Nanobody variants against an archaeal AsnC/Lrp ligand binding domain

The nanobody covers a largely hydrophobic stretch of β-strands, with neighbouring loop and helix residues, on an AsnC/Lrp ligand binding domain-containing transcription regulator from unclassified Candidatus Bathyarchaeota. All structures and binding changes here come from computation, not from experiment.

Target sequence: MTVAYVLAKVEAGKDEEVLKEVKKISGVQYAVPTYGMFDLHVEASFDTMDELDQFVFEKIRRIHGIRETVTLVAFRGI

Starting nanobody: QVQLVESGGGLAQAGGSLRLSCAASGRIDDSYVMAWFRQPPGKEREFVAAGLWIVGITYYADSVKGRFTISRDNAKNTVYLQMNSLKPEDTAVYYCAADRIDHEVRLDEADYWGQGTQVTVSS

Backbone model:
Amino acid sequence: MTVAYVLAKVEAGKDEEVLKEVKKISGVQYAVPTYGMFDLHVEASFDTMDELDQFVFEKIRRIHGIRETVTLVAFRGI
Amino acid sequence: QVQLVESGGGLAQAGGSLRLSCAASGRIDDSYVMAWFRQPPGKEREFVAAGLWIVGITYYADSVKGRFTISRDNAKNTVYLQMNSLKPEDTAVYYCAADRIDHEVRLDEADYWGQGTQVTVSS
């Protein structure tokens, strides 16, 4: 099982729309607004690395309004 | 160049507490993420906690949420793992890791790792 922790900068005025779209993605366990350098904090978990890669490189980045991300990937073992 | 040295491991009873330290030599600042991993006997190394200090956010594996706390001292040279309400399942070698923040950080492939400290929790 693998986990992605995503911090995202969100285009001004898009915070609620982006949050709604992120919460629809399979594997997302937690998504909340943040303050400071980033606007959104997402935690997602997956059974396989391929699913995590799809989340990070395809699903999250395709959401309109997401500008920049920092992603921490952790392997939780079996 | 960064070197990491863990300490504070040992024997604890279930329900007890231990505090691990990870002393860093070299240039660790807010541009690094720092993490704790553990390797239980006969299992793969697994994520425990991470601190993303530039934004002040910490992350925890579900198995340790509410029991373990990652923190850092004022000089940014030492990271701690406070382990409360210990369980026999927490028995493992605990490793400190560090990597520079980038658009993607694979914490289990971090650039810098300590040698590990043994934690044993008896029932």
């Amino acid at each position: 099982m693998t986990v992605a922790y995503v911090l995202a900068k969100v285009e001004a005025g898009k915070d609620e729309e982006v949050l709604k779209e992120v919460k629809k993605i399979s594997g997302v366990q937690y998504a909340v607004p943040t303050y400071g350098m980033f606007d959104l904090h997402v935690e997602a978990s997956f059974d396989t690395m391929d699913e995590l890669d799809q989340f990070v490189f395809e699903k999250i980045r395709r959401i309109h309004g997401i500008r920049e991300t920092v992603t921490l990937v952790a392997f939780r073992g079996i | 160049q960064v070197q990491l040295v863990e300490s504070g491991g040992g024997l604890a009873q279930a329900g007890g507490s231990l505090r691990l330290s990870c002393a860093a030599s070299g240039r660790i600042d807010d541009s690094y993420v720092m993490a704790w991993f553990r390797q239980p006997p006969g299992k793969e190394r697994e994520f425990v906690a991470a601190g993303l200090w530039i934004v002040g956010i910490t992350y925890y594996a579900d198995s340790v949420k509410g029991r373990f706390t990652i923190s850092r001292d004022n000089a940014k040279n030492t990271v701690y793992l406070q382990m409360n309400s210990l369980k026999p399942e927490d028995t493992a070698v605990y490793y400190c890791a560090a990597d520079r923040i980038d658009h993607e950080v694979r914490l289990d492939e971090a650039d810098y790792w300590g040698q590990g400290t043994q934690v044993t929790v008896s029932s």

Residues are numbered sequentially along each chain, not by an antibody scheme. At the start, the binder's CDR3 pairs backbone to backbone with target T71 and V73, and its framework F47 does so with target F75. CDR2 lies over target Y5, L7, M37, F38, H41 and L72. Every mutation is in the binder, and each variant is built on and compared with the best design so far.

The first variant combines E104W and V105P in CDR3. E104 rests on target V73, while V105 touches L72 and makes backbone hydrogen bonds with T71 and V73. Predicted binding is much weaker, and no reliable pose emerges. Proline has no amide hydrogen to donate, so it probably breaks the strand pairing, though the bulky tryptophan may contribute.

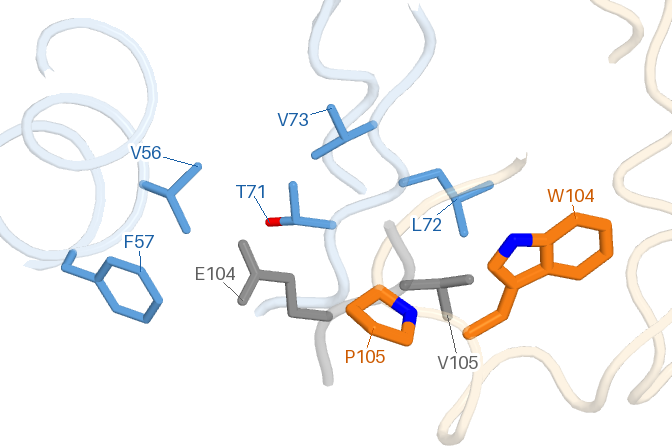
V105P and E104W beside target V56, F57 and T71 to V73, with old side chains gray, new ones orange and target residues blue. These views use one predicted model apiece and draw its polar contacts as dashes; the text follows the consensus of the predictions, so the two can differ.

Next come L52D in CDR2 and L107P in CDR3. L52 contacts target L7, and the L107 backbone hydrogen-bonds with target V73. The modelled interaction gets far weaker, leaving the binder's placement uncertain. Either could be responsible: aspartate brings charge to a hydrophobic patch, and proline again removes a backbone donor.

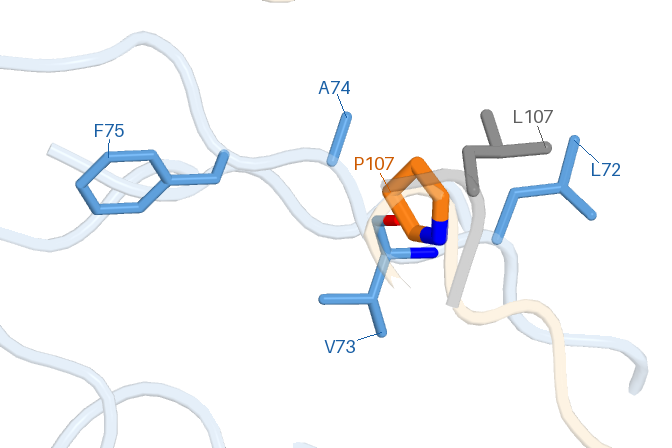
L107P, overlaid on the earlier pose, with target L72 to F75.

V55F changes a CDR2 valine that sits against the target loop residues M37 and F38. This variant is predicted to bind much more tightly and becomes the best design so far. F55 keeps both contacts and also reaches target L7 and V70, so the larger ring seems to fill hydrophobic space that valine leaves open. Binder L52 also gains a contact with target L72.

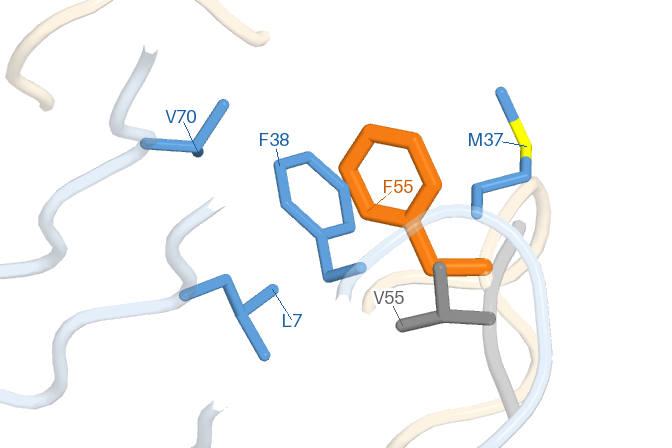
V55F among target L7, M37, F38 and V70.

R100E reverses the charge of a CDR3 residue that makes no lasting contact with the target. Predicted binding weakens sharply. E100 makes none either, but binder Y60, A61 and L107 lose contacts with target Y5, R76 and A74, respectively. Direct contacts do not explain this, and the arginine may help to shape the loop.

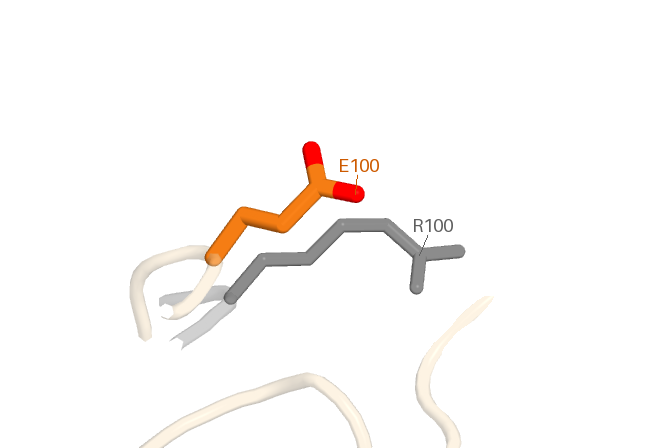
R100E, with no target residue close enough to be drawn.

I57G in CDR2 is paired with D99F in CDR3. Binder I57 leans on target L7, whereas D99 has no consistent partner on the target. The pair is predicted to bind far more weakly, with no dependable pose. Glycine gives up the hydrophobic contact and may loosen CDR2, but an effect of F99 on CDR3 is also possible.

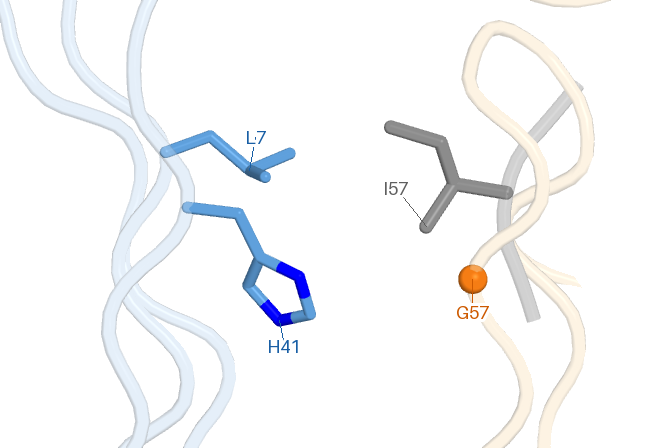
I57G near target L7 and H41.

D108R replaces a CDR3 aspartate that lies against target A74 and F75 and hydrogen-bonds to the F75 backbone. The modelled interaction becomes much weaker, and the binder cannot be placed with confidence. A long, positive side chain may fit poorly here, close to target R76.

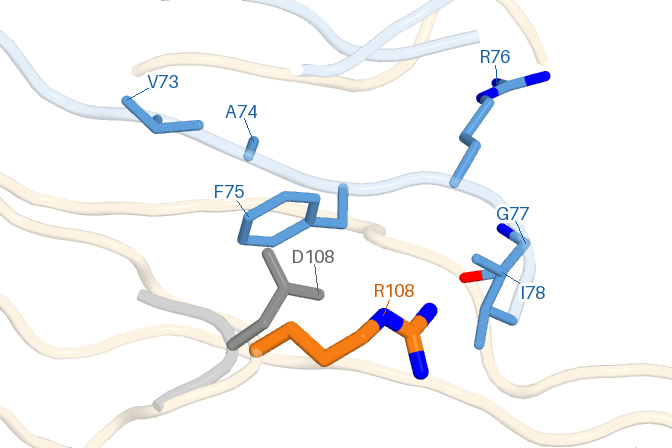
D108R beside target V73 to I78.

F55Y and L107I are both conservative mutations. F55 touches target L7, M37, F38 and V70, while L107 touches L72 and A74 and pairs with the V73 backbone. Predicted binding is far weaker. Both new residues keep the same partners, although binder L52 loses target L72 and A61 loses R76. The contacts give no clear cause; a hydroxyl in a hydrophobic site or isoleucine's different branching could be to blame.

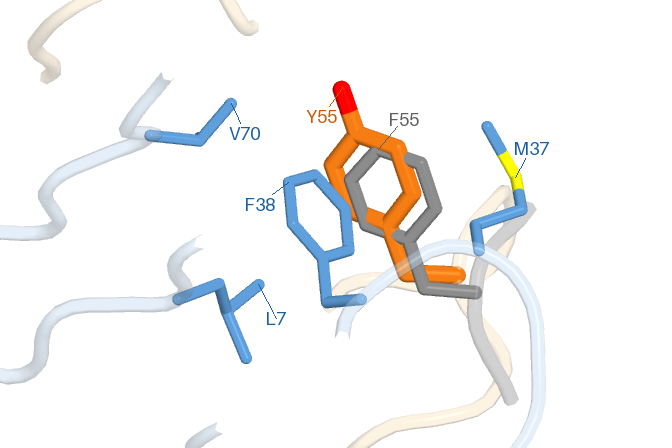
F55Y with target L7, M37, F38 and V70.

R106I swaps a CDR3 arginine that touches target M49 and forms a salt bridge with target D53. The variant is expected to bind much more weakly. I106 settles on target V73 and R76 instead, and the framework loses both the backbone bond from F47 to target F75 and the salt bridge from D62 to target R76. The arginine probably anchors the binder in a way that hydrophobic contact cannot.

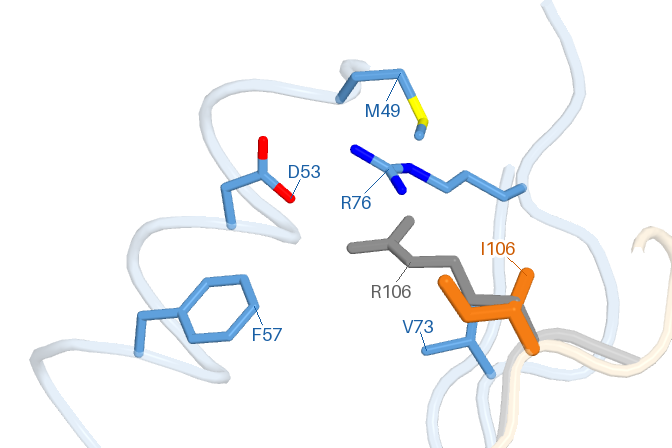
R106I with target M49, D53, F57, V73 and R76.

I57E and E104L are made together. Binder I57 contacts target L7, and E104 lies on target V73, near the like charge of D53. The modelled interaction weakens greatly, and no trustworthy pose is found. A carboxylate against L7 is a plausible cause, but this variant cannot separate the two mutations.

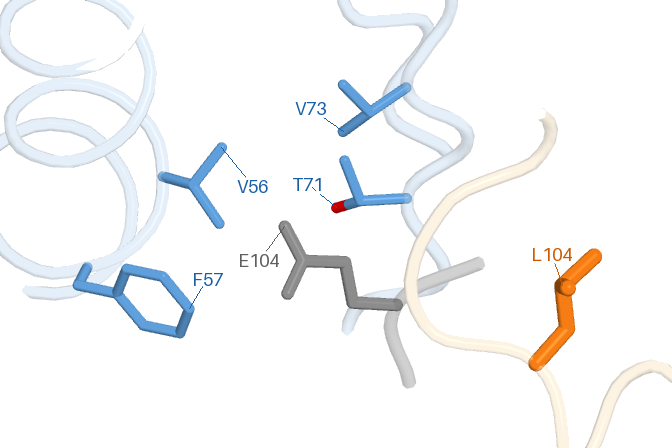
E104L, overlaid on the earlier pose, with target V56, F57, T71 and V73.

F55Q and R106Q put glutamine in place of the ring on target L7, M37, F38 and V70 and of the arginine that meets M49 and D53. This variant is predicted to bind more weakly. Q55 hydrogen-bonds to target T34 and the backbone of Y35, M37 and F38, but leaves L7 and V70, and Q106 touches only V73. The new hydrogen bonds apparently fail to repay the combined loss of packing and salt bridge.

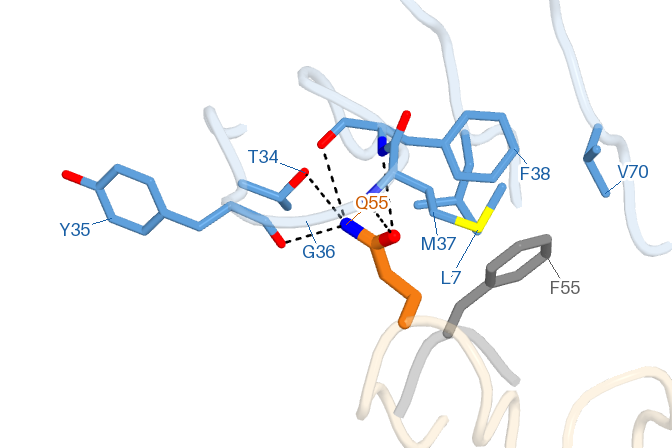
F55Q with target L7, T34 to F38 and V70.

Y59R in CDR2 comes with D108T. Y59 covers target Y5, H41 and L72, and D108 contacts A74 and F75, including the F75 backbone. Computed binding is much weaker, with the pose unresolved. Arginine may be a poor substitute for a ring on this patch, and threonine may be too short to hold the backbone bond.

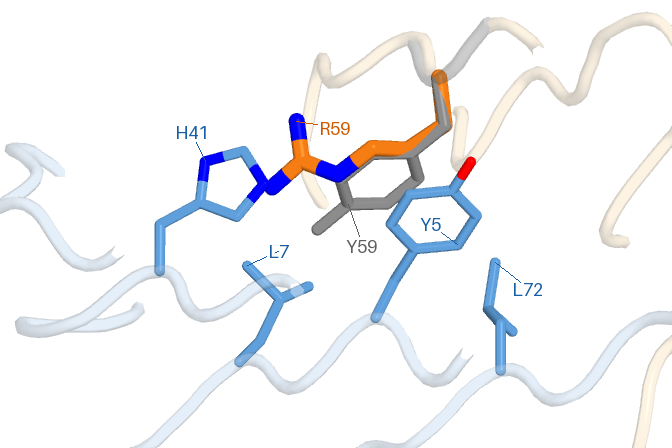
Y59R, overlaid on the earlier pose, with target Y5, L7, H41 and L72.

Y59M alone alters that same tyrosine over target Y5, H41 and L72. The modelled interaction gets far weaker, again without a convincing pose. Hydrophobicity alone seems insufficient, which suggests that the site needs tyrosine's flat ring or its hydroxyl.

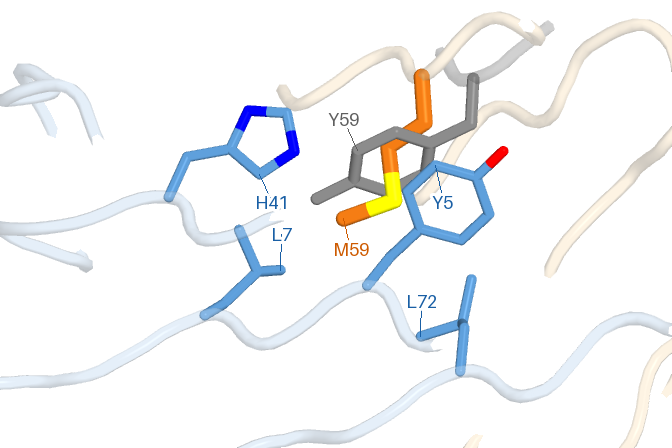
Y59M near target Y5, L7, H41 and L72.

V105I and D108E each add one carbon. V105 pairs with target T71 and V73 and touches L72, while D108 engages A74 and F75. Predicted binding gets weaker. The new residues retain these contacts, but binder L52 loses target L72 and L107 loses A74. The extra bulk of one or both may push neighbours off the strand.

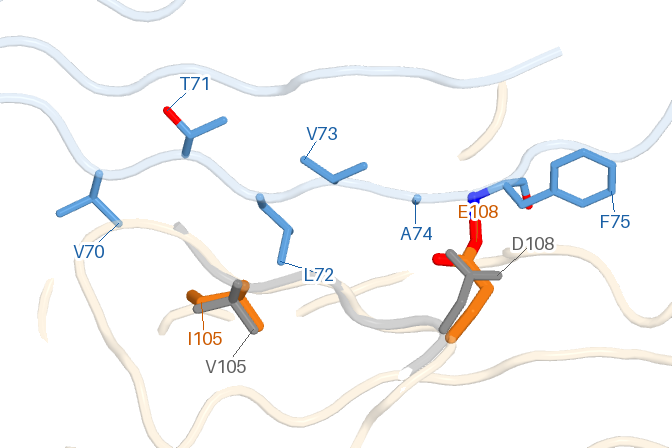
V105I and D108E along target V70 to F75.

D102E and D108N both lie in CDR3. D102 only grazes target V70, and D108 contacts A74 and F75 and bonds to the F75 backbone. The variant is predicted to bind more tightly, so both mutations are carried forward. E102 stays peripheral, and N108 keeps the hydrogen bond and the F75 contact. A neutral amide of aspartate's size may be easier to bury there, though neither mutation is tested alone.

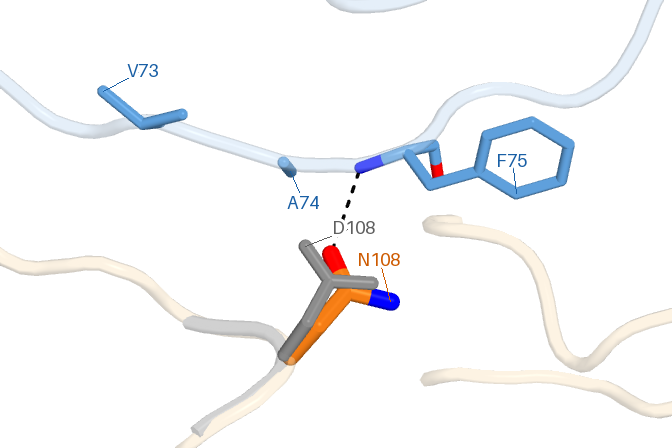
D108N beside target V73, A74 and F75.

N108G removes the side chain that rests on target F75 and bonds to its backbone. The modelled interaction is much weaker. G108 scarcely reaches target V73 and F75, the hydrogen bond disappears, and framework E44 and E46 lose F75 too. The asparagine probably steadies this whole end of the interface.

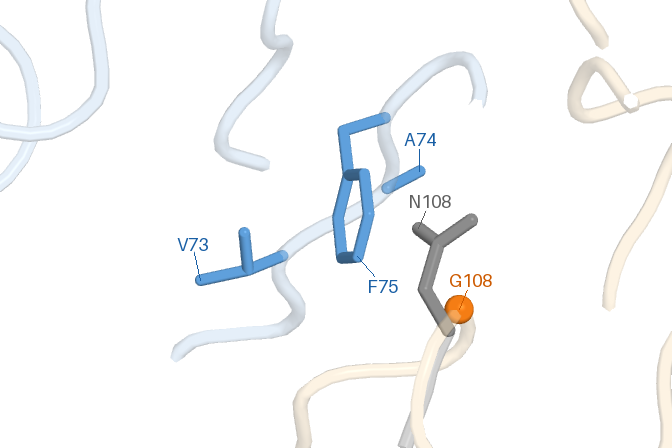
N108G beside target V73, A74 and F75.

I101L and E104D follow, both in CDR3. I101 just brushes target V70, and E104 lies on target F57 and V73, close to D53. The pair is predicted to bind more weakly. L101 now sits against V70, and D104 forms a salt bridge with target R61 but gives up F57 and V73. That lost packing may outweigh the gains, although L101 could share responsibility.

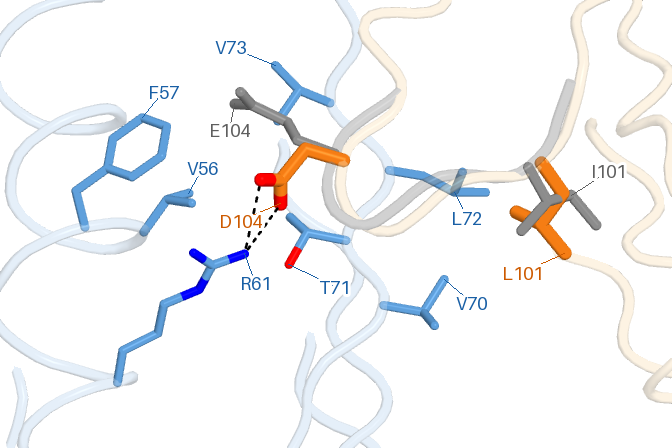
E104D and I101L with target V56, F57, R61 and V70 to V73.

I54L in CDR2 is combined with E104L. I54 has no persistent target contact, while E104 touches target F57 and V73 near the negative D53. The modelled interaction gets stronger, and both mutations are kept. L54 remains out of contact, whereas L104 nestles among target V56, F57, T71 and V73. Better hydrophobic packing and relief of charge repulsion are the likely reasons, though I54L may act indirectly. In hindsight, I57E looks like the culprit in the earlier variant containing E104L.

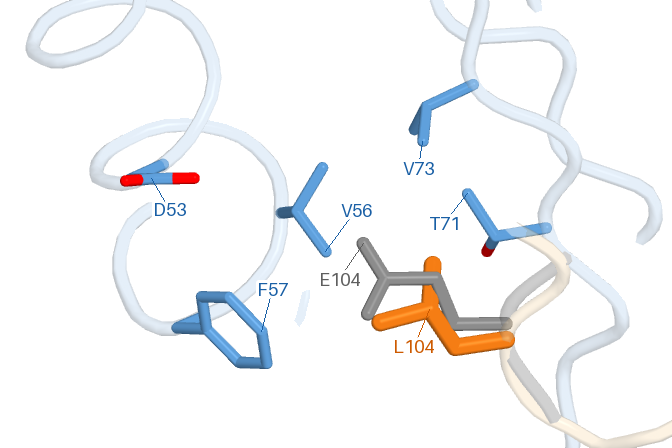
E104L with target D53, V56, F57, T71 and V73.

This variant is the best overall, carrying I54L, V55F, D102E, E104L and D108N. It is predicted to bind much more tightly than the starting nanobody, with a confidently modelled interface.

Final nanobody: QVQLVESGGGLAQAGGSLRLSCAASGRIDDSYVMAWFRQPPGKEREFVAAGLWLFGITYYADSVKGRFTISRDNAKNTVYLQMNSLKPEDTAVYYCAADRIEHLVRLNEADYWGQGTQVTVSS

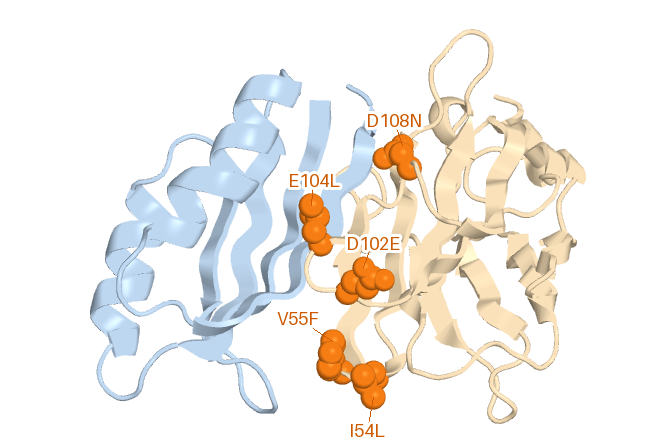
The final complex, with the target pale blue, the binder pale orange and side chains that differ from the start as orange spheres.

The predictions favor a binder that pairs with the target strand from T71 to F75, through the backbones of H103, V105, L107 and F47. Around that pairing they favor hydrophobic side chains: phenylalanine at 55 for target M37, F38 and V70, leucine at 104 for target V56, F57 and V73, and the original L52, I57 and Y59 over target Y5, L7 and L72. The preferred polar anchors are arginine at 106 for target D53 and a compact hydrogen-bonding residue such as asparagine at 108 for the F75 backbone.

The predictions argue against proline in the paired strand, charge on the hydrophobic CDR2 contacts, methionine at 59, and arginine or glycine at 108. They also disfavor reversing the charge of R100, even though it lies off the interface. In these models, new hydrogen bonds or salt bridges do not rescue variants that give up established packing.